Researcher: The target is the PTS lactose/cellobiose transporter subunit IIA: MELETIIFELISQAGNAKSMMFEALDEIKSGHIEKSRQIMKEASTELNKAHNAQTKLIQSEINGDKVDVSLLLIHAQDHLMSAVQTEDMIQILIEQQSQINELKKGRE

The starting binder is a nanobody, numbered sequentially along its chain: QLQLVESGGGLVQAGGSMRLSCAASGSTSNDWTGWHRQAPGKQRELVAAILGDRTGYDDSVKGRFTISRDNTKNTVYLQMNSLKVEDTAVYYCARFDEELDGLLYWGQGTQVTVSS

The predicted pose of the binder on its target:
């Protein structure tokens, strides 16, 4: 698999996972907790694909193959790290929203 | 808000050619754009992508598909040649909005059907 194809897969998978995470947050805000959980599972699967692509690059470098570092590769890594952080933050927000939903239910 | 509209899909015989278009509205700069496809019973997969002058292709379409961009029309094209029945899918364009939030935005999709 060529380096540029791996880079584009990283960008796509990280961006898609991040989009799914915000969709999951929207679903629990609308009270759809089961759908929110399913979307987060799909987002995590997508993010794992991005991690696997990154692992291939690291393994190639460890094996002594030169990996050409470019601004495009650095950009793709930035998107991956942003998506990883977003997963952690969205999971916290989903938990908080679940508590808010229960509090609203109890006050009605 | 970035909106994407795919066009150009339809029915084509195996061995034939077709060109898909993805027109964007809204602010766009340094945009990654990709074509994805989803065949019946399968997950959506990246087919081709472009950022600036750089392109990438899935191995299954290399040499048959060409992605290109016309910045004056804010449009990305996918030229599909030597089409196979296996290329039958709904094709989606996606654009990565670097300036807003780094999220991937999807079009509604266009059906491509390749008959034998």
């Amino acid at each position: 698999m060529e380096l540029e194809t791996i880079i584009f897969e990283l960008i796509s998978q990280a961006g898609n996972a991040k989009s799914m995470m915000f969709e999951a947050l929207d679903e629990i805000k609308s009270g759809h907790i089961e759908k929110s959980r399913q979307i987060m599972k799909e987002a995590s699967t997508e993010l794992n694909k991005a991690h696997n692509a990154q692992t291939k690059l690291i393994q190639s470098e460890i094996n002594g193959d030169k990996v050409d570092v470019s601004l495009l590769l650095i950009h793709a890594q930035d998107h991956l790290m942003s998506a990883v952080q977003t997963e952690d933050m969205i999971q916290i927000l989903i938990e908080q929203q679940s508590q808010i939903n229960e509090l609203k239910k109890g006050r009605e | 808000q970035l909106q994407l509209v795919e066009s150009g899909g339809g029915l084509v015989q195996a061995g034939g050619s077709m060109r898909l278009s993805c027109a964007a509205s809204g602010s766009t700069s340094n945009d990654w754009t990709g074509w994805h496809r989803q065949a019946p019973g399968k997950q959506r997969e990246l087919v081709a992508a472009i950022l600036g002058d750089r392109t990438g292709y899935d191995d299954s379409v290399k040499g048959r598909f060409t992605i290109s961009r016309d910045n004056t029309k804010n449009t990305v094209y996918l030229q599909m040649n030597s089409l196979k029945v296996e290329d039958t899918a709904v094709y989606y364009c996606a654009r990565f909005d670097e300036e807003l939030d780094g999220l991937l935005y999807w079009g509604q999709g266009t059906q491509v059907t390749v008959s034998s």

Where does it sit?

Modeller: On a mostly helical surface. The binder's CDR1, CDR2 and nearby framework gather around target F8, while CDR3 reaches target G15, K18, F22, H75 and H79. All structures and outcomes here are computed, and none is measured.

Researcher: Does L103→R in CDR3 improve recognition of the target?

Modeller: No, predicted recognition is about the same, so the start remains the working design. Arginine lies against target K18 and F22 as leucine does, its long stem perhaps standing in for leucine's hydrocarbon.

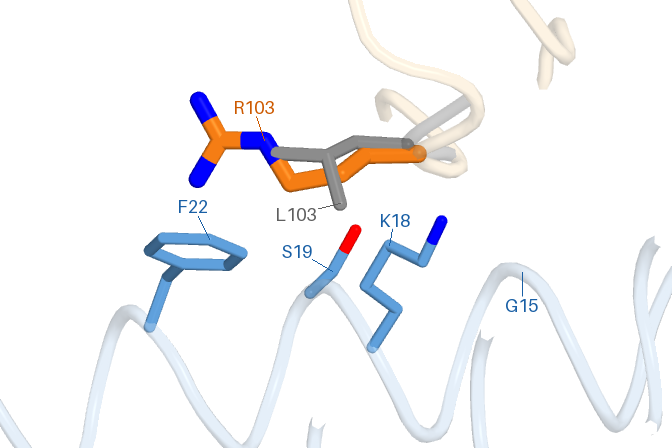
L103→R, with the old side chain gray, the new one orange, and target G15, K18, S19 and F22 blue. The close-ups each come from a single predicted structure, whose polar contacts are dashed; the text counts only contacts that most of the models share.

Researcher: Would L104→A, next door, mature affinity?

Modeller: No, predicted affinity stays flat. Alanine gives up leucine's packing against target G15 and N16, but its backbone keeps the hydrogen bond to S19 and adds another to G15's backbone, which may compensate. Leucine stays.

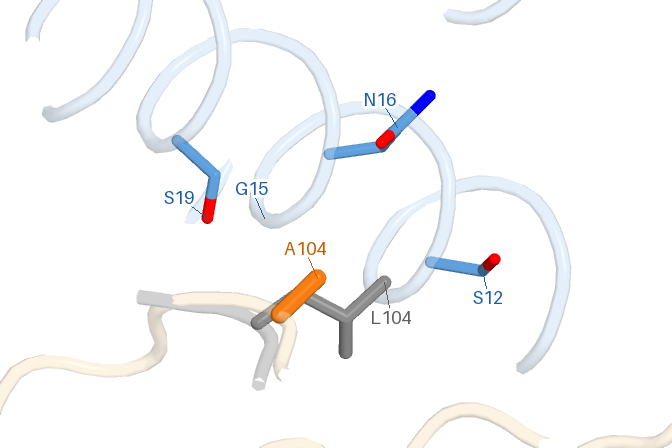
L104→A beside target S12, G15, N16 and S19.

Researcher: Is complex formation favoured or disfavoured by W32→V in CDR1?

Modeller: Neither, in the prediction, so tryptophan stays. Valine still touches target F8 and I11, though it loses S12, as does binder H36. A large ring seems unnecessary for covering this hydrophobic patch.

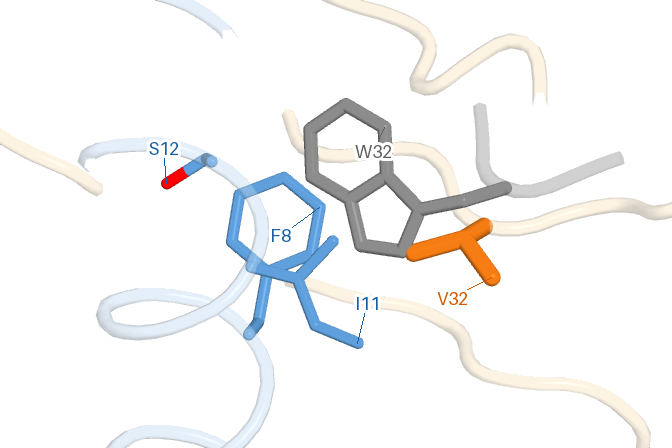
W32→V beside target F8, I11 and S12.

Researcher: Does F96→Y in CDR3 improve recognition?

Modeller: No, modelled recognition is essentially unaffected. Tyrosine keeps the contacts with target G15 and H79, adds I11, and hydrogen-bonds to the backbone of I11 and G15. Those bonds may only repay the cost of taking its hydroxyl out of water.

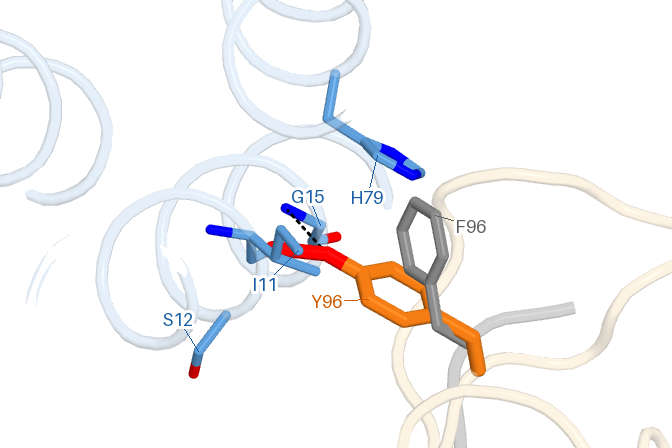
F96→Y beside target I11, S12, G15 and H79.

Researcher: Would F96→N count as affinity-maturing?

Modeller: Yes, predicted affinity rises, and this mutant becomes the working design. Asparagine only grazes target I11, G15 and H79, while binder L104 gains a backbone hydrogen bond to G15. Removing the ring may let the loop settle, although that bond also appears in mutants that bring no gain.

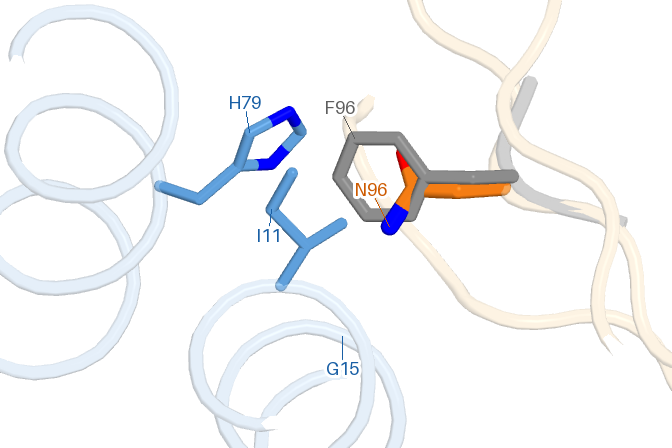
F96→N beside target I11, G15 and H79.

Researcher: Does T55→F in CDR2 favour complex formation?

Modeller: No, computed formation is about the same, and threonine stays. Both side chains merely brush target E4 and F8, so the added ring apparently finds nothing to rest on.

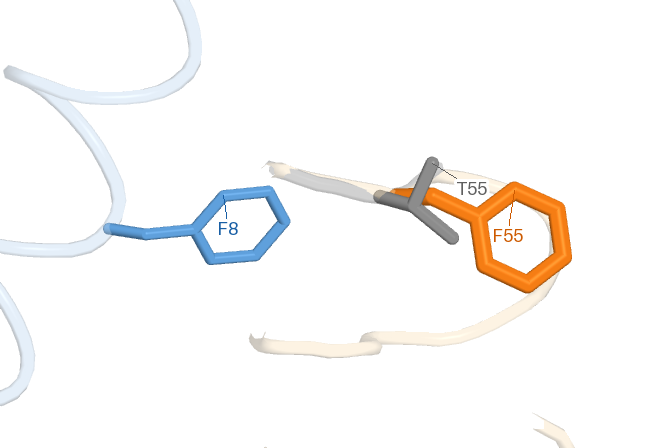
T55→F beside target F8.

Researcher: Does A49→I/D101→N, spanning CDR2 and CDR3, improve recognition?

Modeller: No, predicted recognition worsens greatly. In the working design, A49 sits against target F8 and D101 makes a backbone hydrogen bond to target K18. The mutant cannot be placed reliably. Isoleucine might crowd F8, but the mutations' effects cannot be separated.

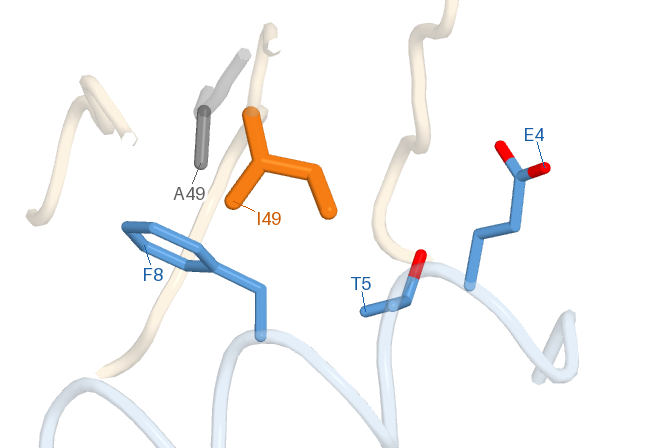
A49→I beside target E4, T5 and F8.

Researcher: Would W32→R/A49→I mature affinity?

Modeller: No, it severely erodes predicted affinity. Both original residues touch target F8, with W32 also covering I11 and S12, and the mutant's geometry is uncertain. Charge on a hydrophobic patch could hurt, as could extra bulk. A49→I is common to both rejected pairs, which makes it suspect without proving it responsible.

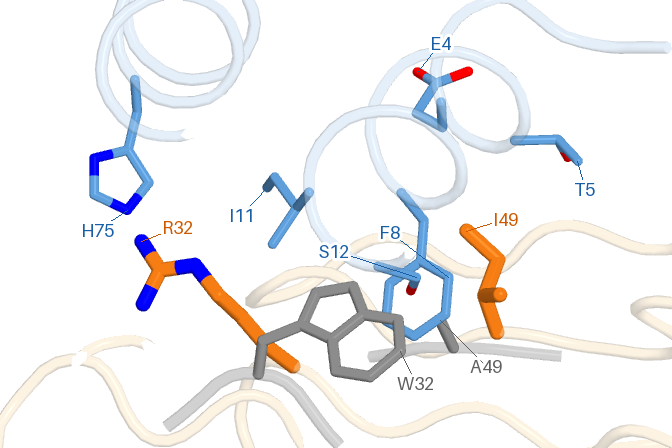
W32→R/A49→I beside target E4, T5, F8, I11, S12 and H75.

Researcher: Is complex formation favoured or disfavoured by L104→H?

Modeller: Disfavoured, in the prediction. Leucine now lies along target S12, G15 and N16, with backbone hydrogen bonds to G15 and S19. No dependable arrangement emerges for histidine. Since alanine is tolerated in the starting design, the trouble may be fitting a polar ring so close to the helix.

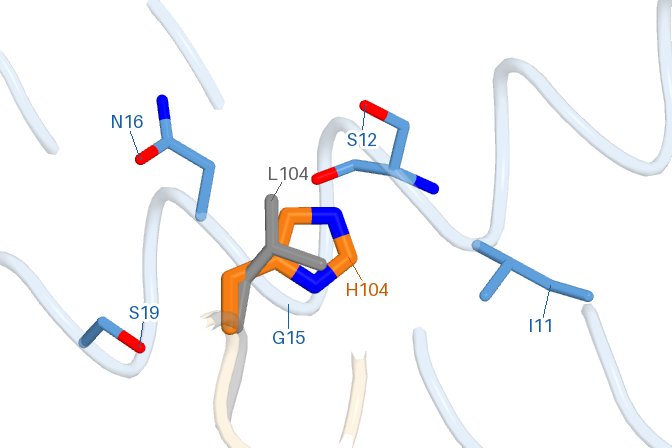
L104→H beside target I11, S12, G15, N16 and S19.

Researcher: Does W32→M improve recognition?

Modeller: Yes, predicted recognition improves, and M32 joins N96 in the working design. Methionine covers target F8, I11 and S12 as tryptophan does, although binder H36 loses its hydrogen bond to S12 and binder L51 leaves target L72. A flexible chain may fit better than a rigid ring while reaching further than valine.

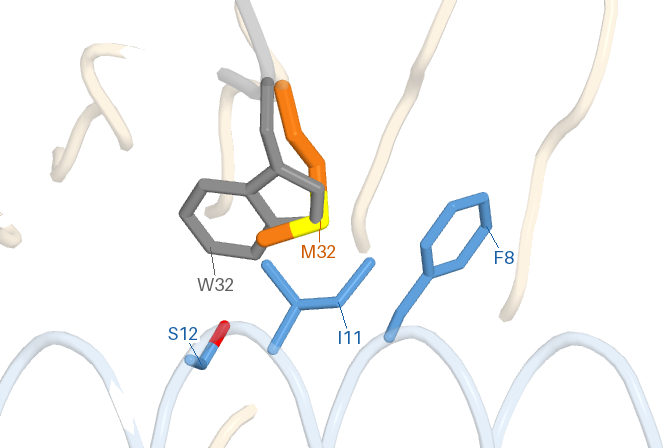
W32→M beside target F8, I11 and S12.

Researcher: Would restoring phenylalanine with N96→F now mature affinity?

Modeller: No, it erodes predicted affinity, so N96 stays. The ring adds target H79 to asparagine's contact with I11, but binder M32 loses target S12 and binder Y57 loses its backbone hydrogen bond to target T5. The extra bulk may shift the whole binder.

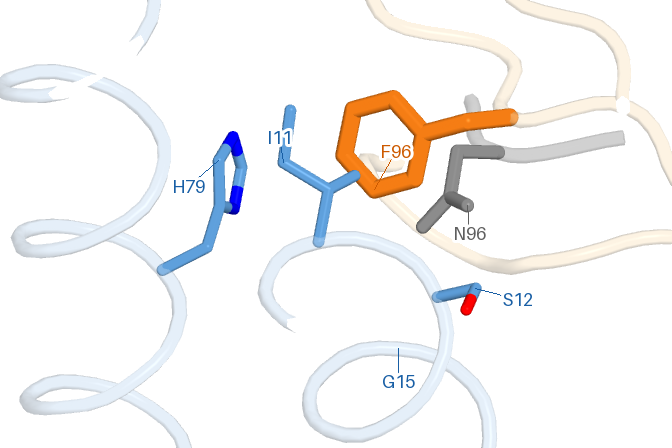
N96→F beside target I11, S12, G15 and H79.

Researcher: Is complex formation favoured or disfavoured by N96→F/L103→F?

Modeller: Favoured, as modelled, and both mutations enter the working design. F96 touches target I11, G15 and H79, while F103 adds target S19 to leucine's contacts with K18 and F22. Because N96→F alone does worse, the gain points to F103, at least alongside F96. Its broad ring plausibly suits F22's ring and K18's hydrocarbon stem.

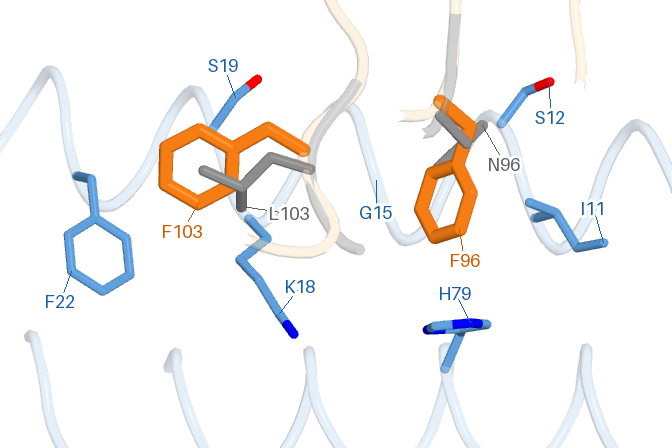
N96→F/L103→F beside target I11, G15, K18, S19, F22 and H79.

Researcher: Does F103→Y improve recognition?

Modeller: No, predicted recognition worsens. Tyrosine touches the same target K18, S19 and F22, while binder E98 trades packing against target H79 for a hydrogen bond. The hydroxyl may be costly to bury, but the contacts give no clear explanation.

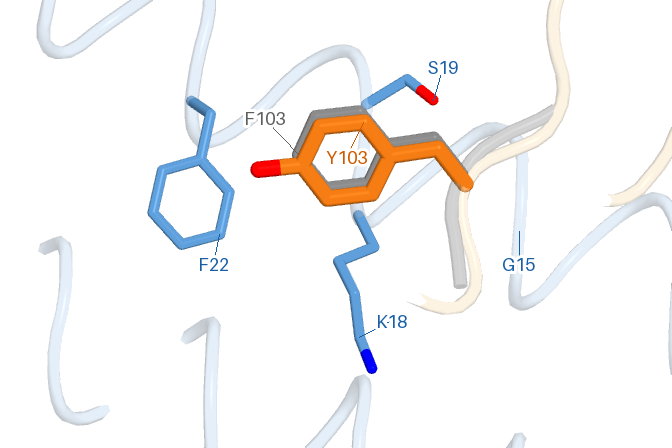
F103→Y beside target G15, K18, S19 and F22.

Researcher: Would T28→I in CDR1 be affinity-maturing?

Modeller: No, computed affinity stays flat, and threonine remains. Neither residue makes lasting contact with the target, so the added hydrophobic surface presumably goes unused.

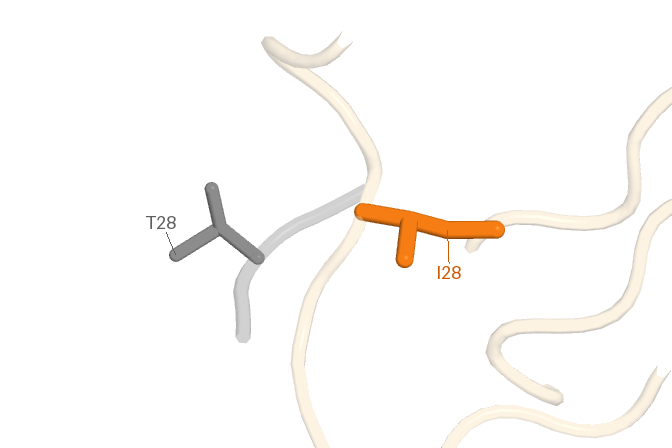
T28→I, with the old binder laid onto the new pose and no target residue close enough to draw.

Researcher: Is complex formation favoured or disfavoured by L100→G in CDR3?

Modeller: It is predicted to be disfavoured. Neither residue consistently touches the target, yet binder M32 loses target S12, and the hydrogen bonds from binder Q43 and Y57 to target K49 and T5 disappear. Glycine may loosen the loop and alter how the binder sits.

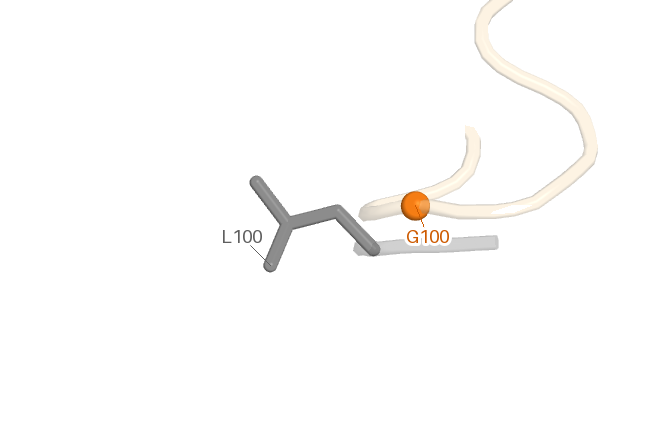
L100→G, with no target residue close enough to draw.

Researcher: Does F103→E improve recognition?

Modeller: No, predicted recognition is far worse. The packing against target K18, S19 and F22 vanishes, and glutamate forms no stable salt bridge with K18. Arginine can substitute for leucine here, so the likely problem is glutamate's shorter hydrocarbon stem and strongly hydrated carboxylate, more than charge as such.

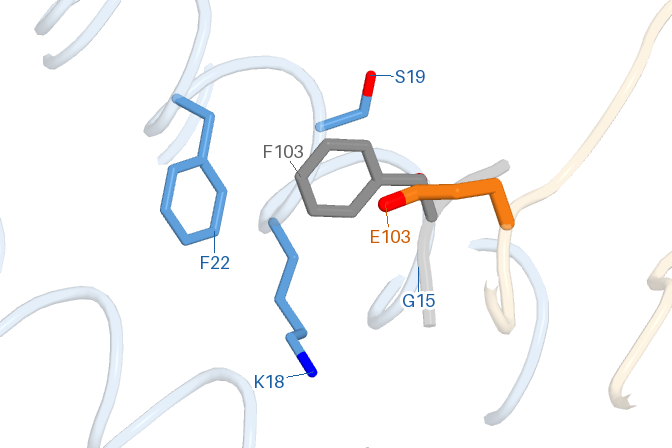
F103→E beside target G15, K18, S19 and F22.

Researcher: Would G102→D/F103→L mature affinity?

Modeller: No, expected affinity falls steeply. Glycine only skims target G15 and K18, whereas aspartate lies against H79. Leucine keeps target K18 but loses S19 and F22. Since leucine reaches F22 in the starting design, aspartate may be displacing the loop, though neither mutation can take the whole blame.

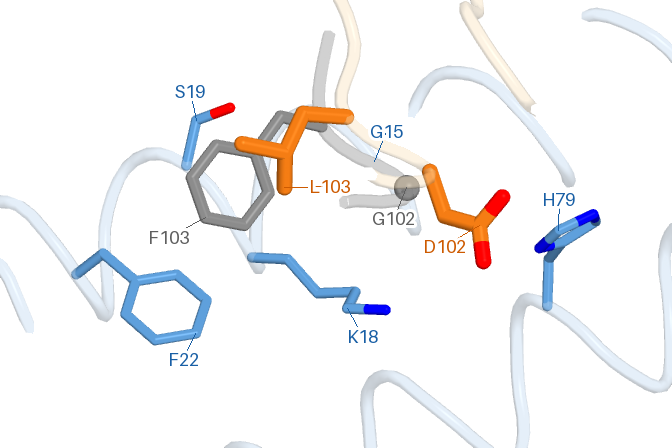
G102→D/F103→L beside target G15, K18, S19, F22 and H79.

Researcher: Is complex formation favoured or disfavoured by G56→R/G102→P, in CDR2 and CDR3?

Modeller: Strongly disfavoured, in the prediction. G56 lightly touches target T5 and F8, as G102 does target G15 and K18, and the mutant has no trustworthy placement. Arginine may lack room, or proline may forbid a backbone shape that glycine allows.

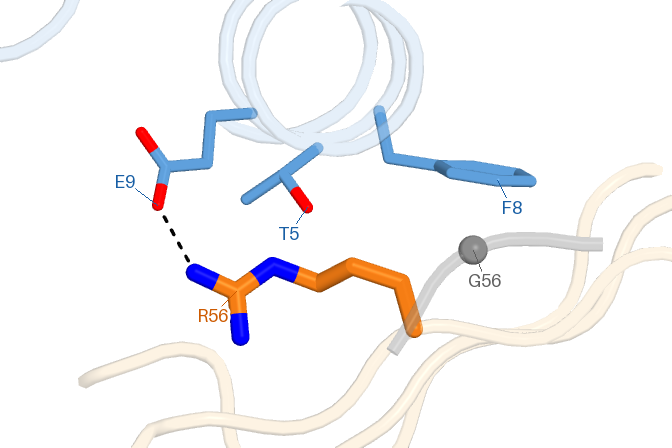
G56→R beside target T5, F8 and E9.

Researcher: Which design comes out best overall?

Modeller: The one carrying W32→M/L103→F, with position 96 back at phenylalanine. Its predicted binding is far better than the start's, with moderate confidence in the interface. Its sequence is: QLQLVESGGGLVQAGGSMRLSCAASGSTSNDMTGWHRQAPGKQRELVAAILGDRTGYDDSVKGRFTISRDNTKNTVYLQMNSLKVEDTAVYYCARFDEELDGFLYWGQGTQVTVSS

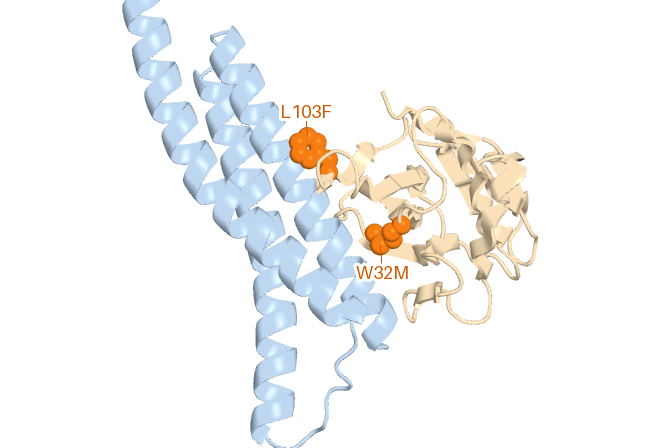
The final complex, with the target pale blue, the binder pale orange, and side chains that differ from the start as orange spheres.

Researcher: What does this target want from a binder?

Modeller: The predictions favour hydrophobic cover on two patches. Around target F8 and I11, they prefer flexible methionine at binder position 32, with L46, A49 and L51 alongside. At target K18, S19 and F22, they prefer phenylalanine at binder position 103, where tyrosine does worse and glutamate far worse.

Between the patches, binder position 104 supplies backbone hydrogen bonds and accepts leucine or alanine, but histidine is disfavoured. Position 96 does better as asparagine when 103 is leucine, and whether N96 would also help F103 remains open. Polar contacts surround this core, including salt bridges from binder R54 and K62 to target E4 and E2, though no mutant tests them.

The predictions also favour keeping binder L100, despite its lack of steady contact. More tentatively, since the evidence comes from paired mutations, they favour keeping A49 small, position 32 uncharged, and glycine at 56 and 102.